# Fitting a minibinder to a MerR transcriptional regulator

The site on this DNA-binding MerR regulator is a largely helical surface where leucine, isoleucine and methionine lie close to charged side chains. A binder has to cover the greasy parts without leaving polar groups stranded away from water.

Target sequence: MLIGEFARRAGLSQDTVRFYVRKGLLAPQSGARGGRNPYQIFSERDMSTALMIRFAQSLGMPLREIAAIASELLREGLSAEREIAIIDTQVARLEQKAAELAKLLDYLHAKRNWMARGKPGDEPRFSGDDLCLTEIATPASSRATVMATEEDQGA

Starting binder, 69 residues in three helices: DPRVEAALALQRDWLRAAQEALDDGDRDAAAGLAGMYAFAQFFFESHLRDNPEGRRLMQEIREVYRQAQ

This is the structural model for those sequences.
């Protein structure tokens, strides 16, 4: 499939796809047509790779940690204890994210109820102050484009 | 089992791509493809470690990785 369809199906920007190709994480075949600039043809293997990277990033696992686990498995293998420890780390990350989401939901429920009652008294505040809202407003374009690659600089 | 066969087919293609990169002298790409293979098997296809072809493919990808070092 061509880069446009690949990016849409993978849930990635075309810039992110091109970045993964440059990093060697994706290996599309070149298509050539009578002296034209070649175009890239992405495979099901490329799709699987892109989805695995997105999965790992959803867990909060940087690409360098992916590389470290892969290197350990390829060089020595993983003991059962080490495998469990890797999973335990991911569970802990997800538990932390779930607790943060629960706090956001509690805030939104309180704010919705306060509005529905005609705004009696003090407006509900998110756990903390305006600094929490500033953190949420961190530039998403910078994070979406670069965050995965900087975290993939591991061993 | 059709799911097992689909997973093995994808892993055979992965090994082919890693070997081609190694043959072309692109050691970084060979190591990267081998790494993604290993990561995929750990998280998504760990049952293939009990499959005879799955074990054989893993040994072959480890050799590609070793030669890429």
């Amino acid at each position: 499939m061509l880069i446009g369809e690949f990016a849409r199906r993978a849930g990635l920007s075309q810039d992110t796809v091109r970045f993964y190709v440059r990093k060697g994480l994706l290996a599309p075949q070149s298509g050539a047509r009578g002296g034209r600039n070649p175009y890239q043809i992405f495979s099901e293997r490329d799709m699987s790779t892109a989805l695995m990277i997105r999965f790992a990033q959803s867990l909060g696992m940087p690409l360098r940690e992916i590389a470290a686990i892969a290197s350990e498995l390829l060089r020595e293998g993983l003991s059962a204890e080490r495998e469990i420890a890797i999973i335990d780390t991911q569970v802990a990350r997800l538990e932390q994210k779930a607790a943060e989401l629960a706090k956001l939901l509690d805030y939104l429920h309180a704010k919705r109820n306060w509005m529905a009652r005609g705004k009696p008294g003090d407006e509900p505040r998110f756990s903390g102050d305006d600094l929490c809202l500033t953190e949420i407003a961190t530039p998403a374009s910078s994070r979406a484009t670069v965050m995965a690659t900087e975290e993939d600089q591991g061993a | 089992d059709p799911r097992v066969e689909a997973a093995l087919a994808l892993q055979r293609d992965w090994l082919r791509a890693a070997q081609e990169a190694l043959d072309d002298g692109d050691r970084d790409a060979a190591a990267g493809l081998a790494g993604m293979y290993a990561f995929a098997q750990f998280f998504f296809e760990s049952h293939l470690r009990d499959n005879p072809e799955g074990r054989r493919l893993m040994q072959e990808i480890r050799e590609v990785y070793r030669q890429a070092q």

All structures here, and every gain, loss or tie in binding, are computational estimates rather than measurements. Each variant is made from the best design so far, which I call the template, and compared with it. Edits are always in the binder.

## D13N, F39Y and Y65Q

The binder's Asp13 forms a salt bridge with target Arg45, Phe39 rests on target Ala56, Met61 and Ile66, and Tyr65 hydrogen-bonds to target Ser71. Carrying these edits, the binder is predicted to interact far more weakly than the template. No reliable complex emerges. Losing a charge, putting a hydroxyl in a greasy spot and removing a ring could each contribute.

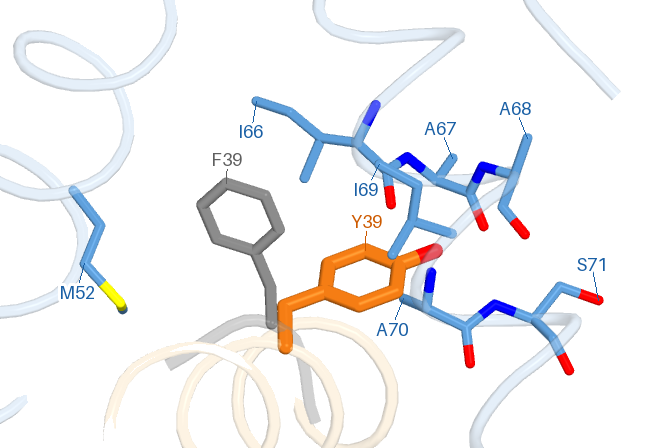
F39Y laid onto the template's pose near target Met52, Ile66 and Ile69, with the old side chain gray, the new one orange and target residues blue. Only one of the repeated predictions is pictured each time, with dashes for its possible hydrogen bonds; the text counts only contacts that most of the models share.

## A17E, A34G and M36I

On the binder, Ala17 sits against target Arg45, Ala34 grazes target Leu74, and Met36 covers target Thr49 and Met52. With these edits, predicted binding is sharply down against the template. The binder has no dependable placement, so the cause is uncertain, though glycine and β-branched isoleucine both favor a helix less than the residues they replace.

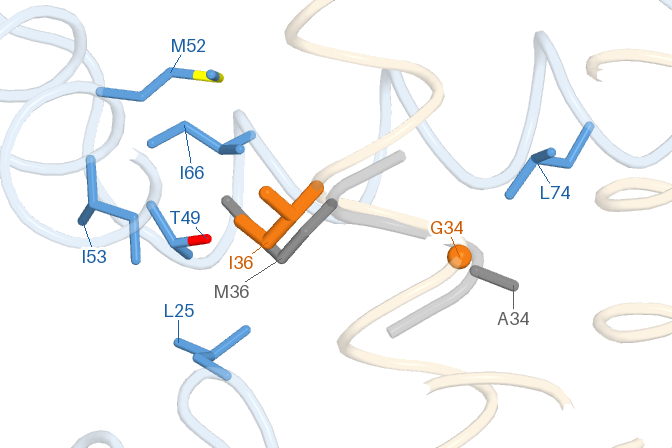
M36I and A34G, with target Leu25, Thr49, Met52 and Leu74.

## D13W, W14T and A17E

All three original side chains meet target Arg45, and the binder's Trp14 also reaches target Ser48 and Met52. The binder bearing these edits is expected to stick far worse than the template. Its position becomes uncertain. Plausibly, a glutamate one turn along cannot make up for losing both the aspartate and the ring at 14.

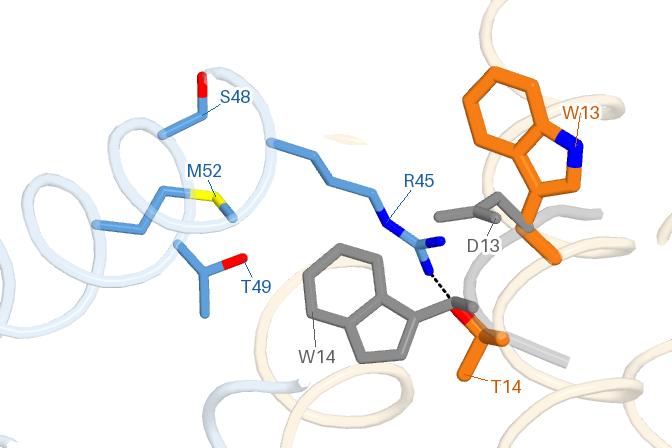
W14T and D13W beside target Arg45, Ser48, Thr49 and Met52.

## F42Y and F44I

The binder's Phe42 nestles among target Leu78, Glu83, Ile86 and Ile87, while Phe44 lies on target Met52 and Phe55. If these edits are introduced, binding is predicted to weaken greatly. Tyr42 hydrogen-bonds to target Glu83 and meets Leu73 but leaves both isoleucines, and Ile44 loses target Phe55. The new hydrogen bond apparently cannot repay the lost hydrophobic contact.

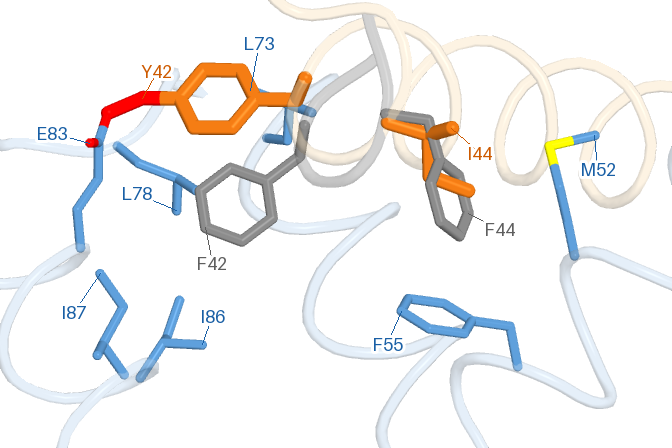
F42Y and F44I among target Met52, Phe55, Glu83, Ile86 and Ile87.

## A38L and F44A

The binder's Ala38 fits against target Ala70, Leu73 and Leu74, and Phe44 covers target Met52 and Phe55. In terms of predicted binding, these edits make the binder far inferior to the template. There is no trustworthy complex to inspect, but leucine may crowd one spot while alanine leaves a hole at the other.

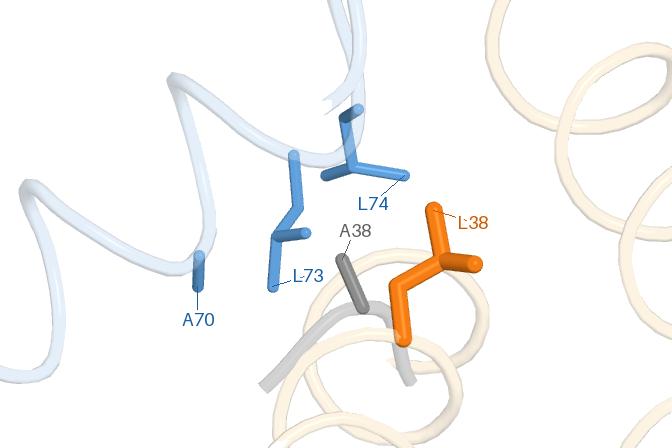
A38L facing target Ala70, Leu73 and Leu74.

## W14Y, I61L and R62K

The binder's Trp14 spans target Arg45, Ser48 and Met52. Ile61 brushes target Leu74, while Arg62 leans on it and hydrogen-bonds to the backbone of target Leu73. What follows these edits, by prediction, is enhanced binding, and all three enter the template.

Tyr14 stays against target Arg45 and hydrogen-bonds to its backbone and to both the backbone and side chain of target Thr49. Leu61 still only brushes target Leu74, and Lys62 keeps that contact but loses the hydrogen bond. Tyrosine's hydroxyl is an appealing explanation, although no variant isolates it.

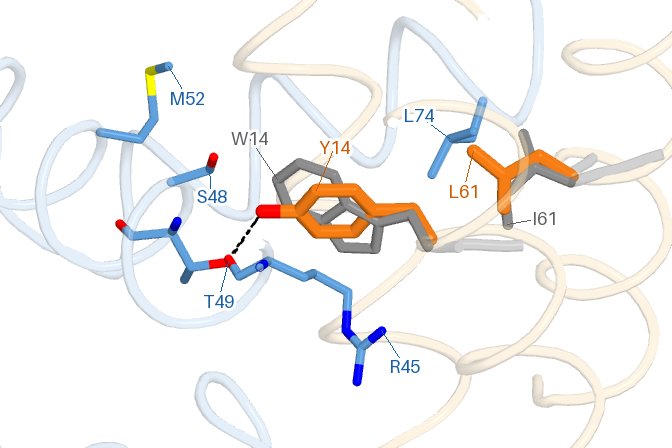
W14Y and I61L, with target Arg45, Thr49, Met52 and Leu74.

## L33I and A38Q

The binder's Leu33 skims target Gly24, Leu25 and Arg45, and Ala38 contacts target Leu73 and Leu74. Carrying this pair, the binder forms a much weaker modelled interaction than the template. No convincing arrangement is found. Glutamine may be too large and polar beside the leucines, though branching at 33 could also matter.

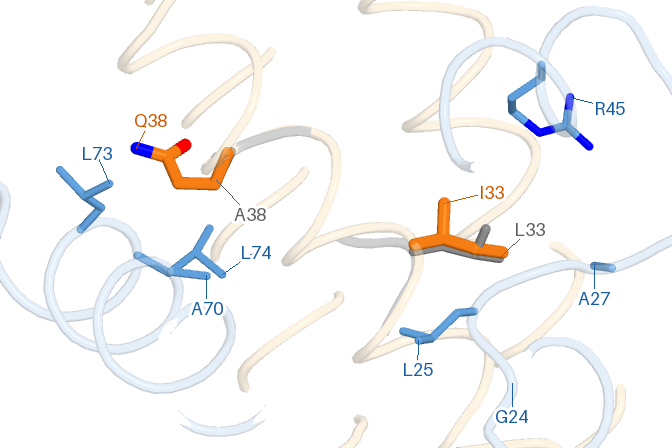
A38Q and L33I, with target Gly24, Leu25, Leu73 and Leu74.

## Y14S, R49Q and L61W

The binder's Tyr14 hydrogen-bonds to target Arg45 and Thr49, Arg49 pairs with target Glu83, and Leu61 grazes target Leu74. With these edits, computed binding is far below the template's. The binder shifts: Ser14 hardly reaches target Arg45, Gln49 has no lasting partner, and Trp61 adds nothing evident. Removing polar anchors on both flanks of the hydrophobic patch probably loosens the whole fit.

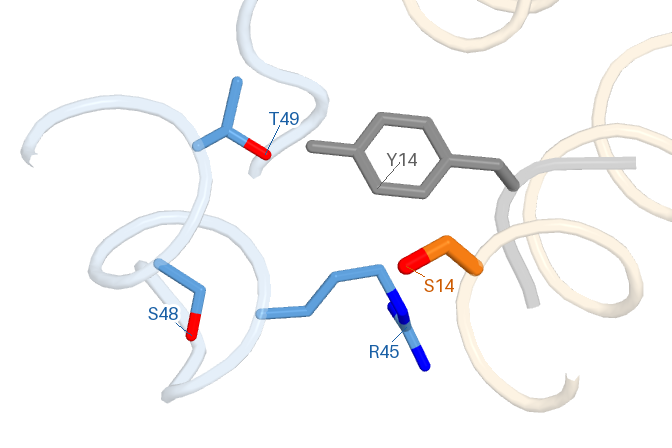
Y14S near target Arg45, Ser48 and Thr49.

## D24R and D28L

Neither of these binder aspartates contacts the target consistently. The binder bearing both edits is predicted to stick better than the template, so both are carried forward. Leu28 now lies against target Lys23 and Gly24, while Arg24 remains without a regular partner. Leucine may profit from the nonpolar stem of the lysine, but the change in overall charge could also contribute.

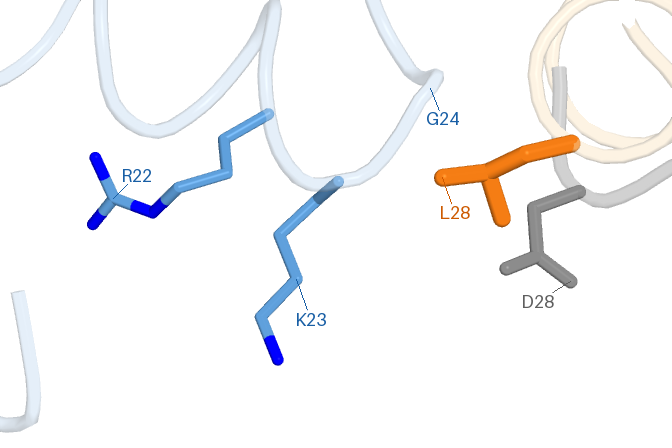
D28L beside target Arg22, Lys23 and Gly24.

## G32S, L33R and A34R

The binder's Gly32 and Ala34 lightly touch target Gly24 and Leu74 respectively, and Leu33 rests on target Ala27. If these edits are introduced, binding is expected to weaken severely. The model cannot place the binder with assurance. Adjacent arginines may be hard to accommodate near target Arg45, and serine adds bulk where the chains approach each other.

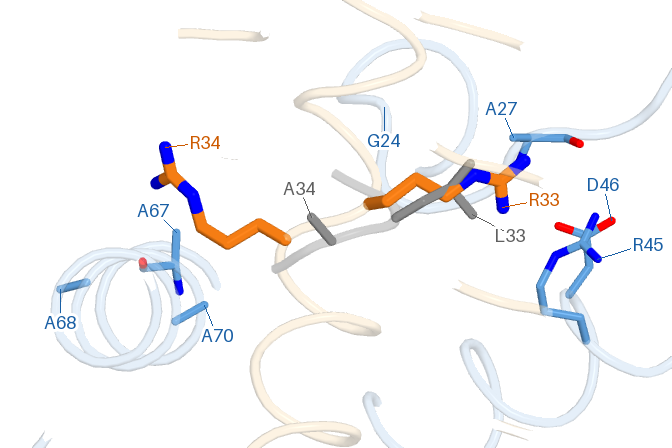
A34R and L33R laid onto the template's pose near target Gly24, Ala27, Arg45 and Ala70.

## D13E and A17G

The binder's Asp13 and Ala17 both lie against target Arg45, with Asp13 forming the salt bridge. In terms of predicted binding, these edits leave the binder about on par with the template, which is retained. Glu13 still contacts the arginine, with a backbone hydrogen bond in place of the salt bridge, and Gly17 only grazes it. That exact ion pair therefore seems replaceable.

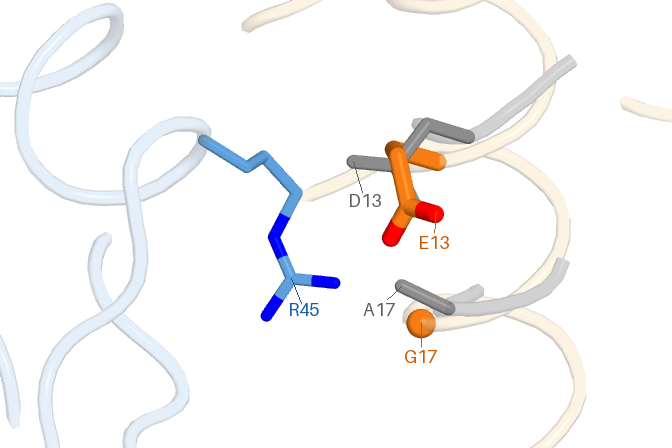
D13E and A17G around target Arg45.

## Y14W, G32T and F42Y

The binder's Tyr14 hydrogen-bonds to target Arg45 and Thr49, Gly32 skims target Gly24, and Phe42 fills the patch around target Ile86 and Ile87. What follows these edits is a large predicted impairment, with no credible docking. Tryptophan was tolerated at 14 in the starting design, so undoing that edit seems unlikely to explain everything. The hydroxyl at 42 and branching at 32 are also suspects.

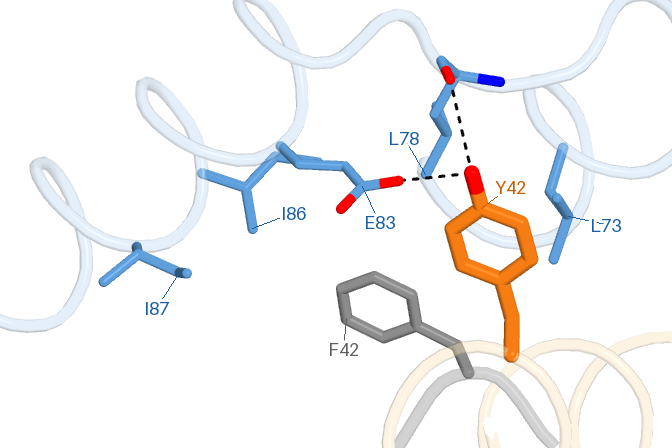
F42Y among target Leu73, Leu78, Glu83, Ile86 and Ile87.

## F42M, Y65K and Q69E

The binder's Phe42 touches target Leu78, Glu83, Ile86 and Ile87. Tyr65 lies along target Ser71, Leu74 and Arg75, and Gln69 hydrogen-bonds to that arginine. Carrying these edits, the binder has a far weaker predicted interaction than the template.

Met42 reaches only target Leu73 and Ile86, Lys65 keeps only target Leu74, and Glu69 forms no stable pair with target Arg75 despite its opposite charge. Flexible chains seem to cover these surfaces less well than rings.

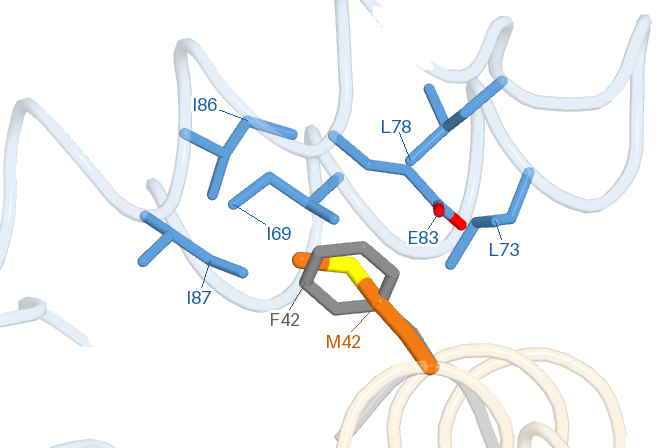
F42M with target Leu73, Leu78, Ile86 and Ile87.

## A29Q, G35E and R49K

The binder's Ala29 brushes target Gly24 and Ala27, and Gly35 brushes target Ala70 and Leu74. Arg49 pairs with target Glu83 and hydrogen-bonds to the backbone of target Leu78. With these edits, predicted binding is up, and the variant becomes the template.

Gln29 settles against target Gly24 and Ala27 and hydrogen-bonds to the backbone of target Leu26. Glu35 lies across target Ala67 and Ala70, while Lys49 keeps just the salt bridge. The longer side chains at 29 and 35 probably fill unused space, and replacing glycine may steady the helix, but the contributions cannot be separated.

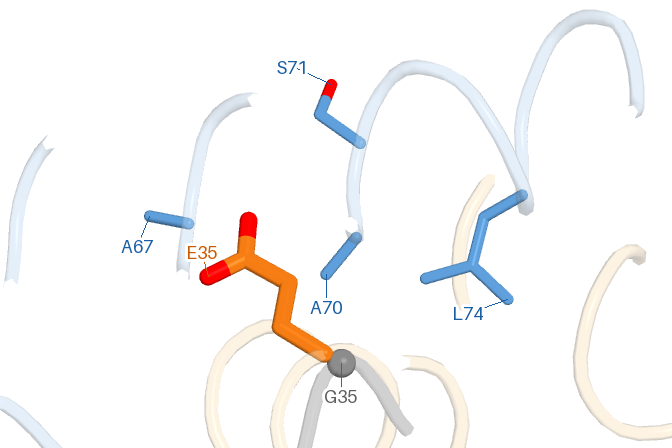
G35E beside target Ala67, Ala70, Ser71 and Leu74.

## A38Q, A40L and K62I

The binder's Ala38 sits against target Ala70, Leu73 and Leu74, Ala40 just reaches target Met52, and Lys62 leans on target Leu74. The binder bearing these edits is modelled to stick worse than the template. Gln38 keeps the same neighbors and Leu40 engages target Met52, but Ile62 and the binder's Leu61 both draw back from target Leu74. A bulkier residue at 38 may prop the helices apart.

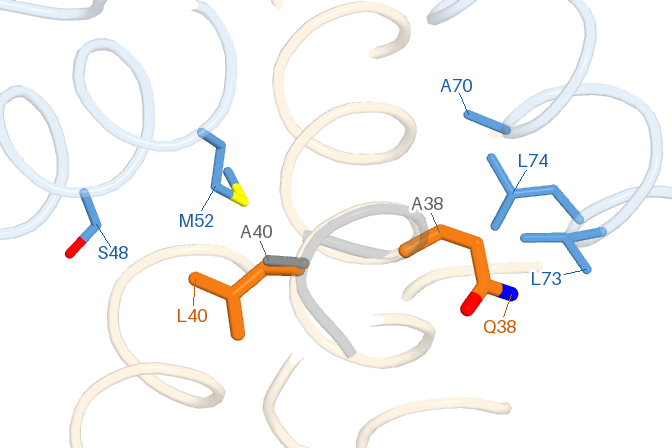
A38Q and A40L, with target Met52, Ala70, Leu73 and Leu74.

## E35R and F39Y

The binder's Glu35 covers target Ala67 and Ala70, and Phe39 is surrounded by target Met52, Ala56, Met61, Ile66 and Ile69. If these edits are introduced, binding is predicted to weaken. Arg35 keeps both alanine contacts, while Tyr39 loses target Ile69. A hydroxyl in this nonpolar pocket is a plausible cost, though the charge reversal may share the blame.

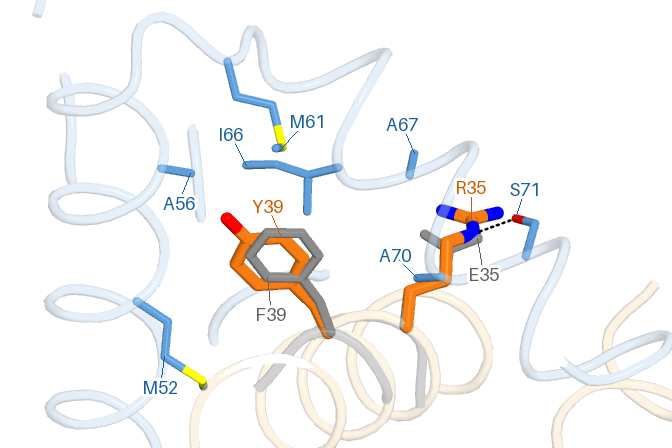
F39Y and E35R, with target Ala56, Met61, Ile66, Ala67 and Ala70.

## L28N, A34Y and L61I

The binder's Leu28 rests on target Lys23, while Leu61 contacts target Leu74 and Ala34 only skims it. In terms of computed binding, these edits put the binder roughly level with the template, which stays. Asn28 hydrogen-bonds to the backbone of target Arg22, and Tyr34 takes up contact with target Leu74 as Ile61 recedes. These look like offsetting trades, suggesting that position 28 need not be hydrophobic.

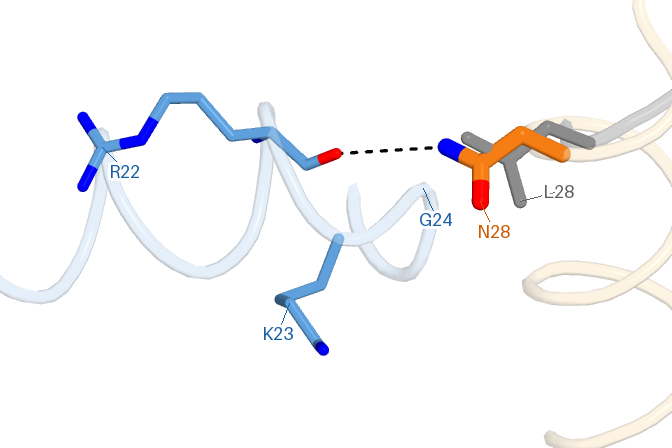
L28N beside target Arg22, Lys23 and Gly24.

## L33F, F39Y and F42V

The binder's Leu33 touches target Ala27, Phe39 occupies the pocket that includes target Ile69, and Phe42 covers target Leu78, Glu83, Ile86 and Ile87. What follows these edits is a steep predicted loss of binding. Phe33 adds contact with target Arg45, but Tyr39 again loses target Ile69, which becomes the only partner of Val42. Valine is probably too short to reach the phenylalanine's patch.

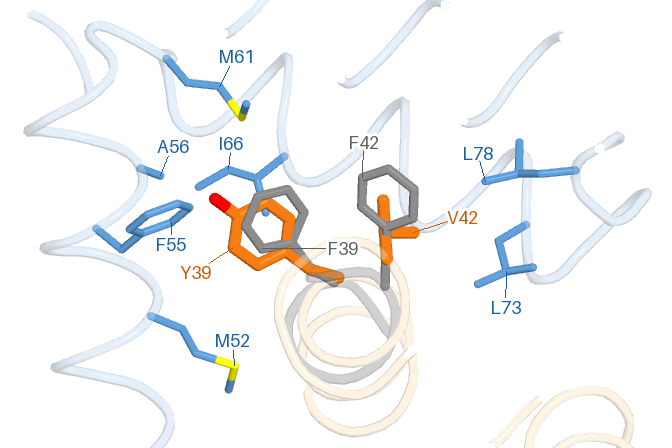
F39Y and F42V, with target Met52, Met61, Ile66 and Leu78.

## L10N, F44V and K62Y

The binder's Leu10 grazes target Ser48, Phe44 lies on target Met52 and Phe55, and Lys62 contacts target Leu74. Carrying these edits, the binder is expected to interact far more weakly than the template. No well-defined complex results. Shrinking Phe44 again accompanies a large loss, although asparagine at 10 might disturb the fold and tyrosine at 62 might crowd the interface.

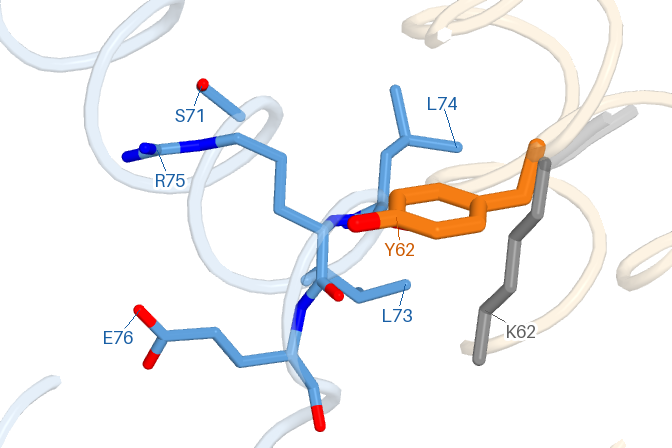
K62Y laid onto the template's pose near target Ser71, Leu73, Leu74 and Arg75.

## The resulting design

The best design overall carries W14Y, D24R, D28L, A29Q, G35E, R49K, I61L and R62K. It is predicted to bind far better than the starting design, and its interface is modelled with confidence.

Final sequence: DPRVEAALALQRDYLRAAQEALDRGDRLQAAGLAEMYAFAQFFFESHLKDNPEGRRLMQELKEVYRQAQ

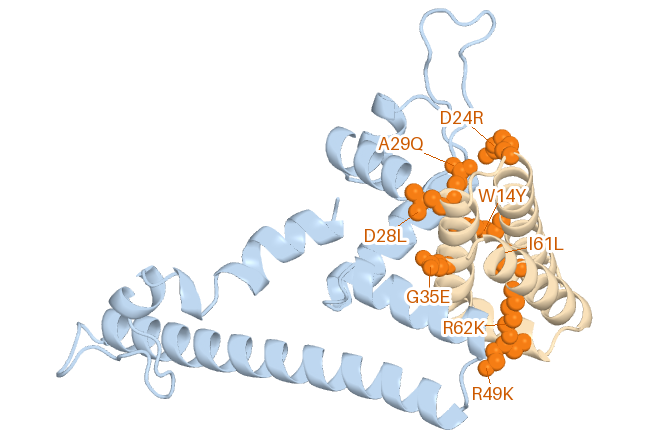
The whole final complex, with the target pale blue, the binder pale orange and side chains that differ from the start as orange spheres.

## What this target wants from a binder

The predictions favor an aromatic, nonpolar center on the binder's second helix: Phe39 in the pocket around target Met61 and Ile66, Phe42 against target Leu78, Ile86 and Ile87, and Phe44 on target Met52 and Phe55. Met36 and the untested Phe43 complete that face, and a small Ala38 suits the approach to target Ala70, Leu73 and Leu74.

Around this center, they favor side chains that combine surface contact with polar bonding. The binder's Tyr14 and an acidic residue at 13 serve target Arg45 and Thr49, a positive residue at 49 meets target Glu83, and Tyr65 serves target Ser71 through Arg75. Gln29 and Glu35 extend the contact area, and position 28 appears to accept leucine or asparagine.

The predictions argue against tyrosine at 39 or 42, smaller side chains at 42 or 44, larger ones at 38, and stripping the polar anchors at 14 and 49. Since every variant combines edits, the firmest lessons are those that recur, above all keeping the central phenylalanines.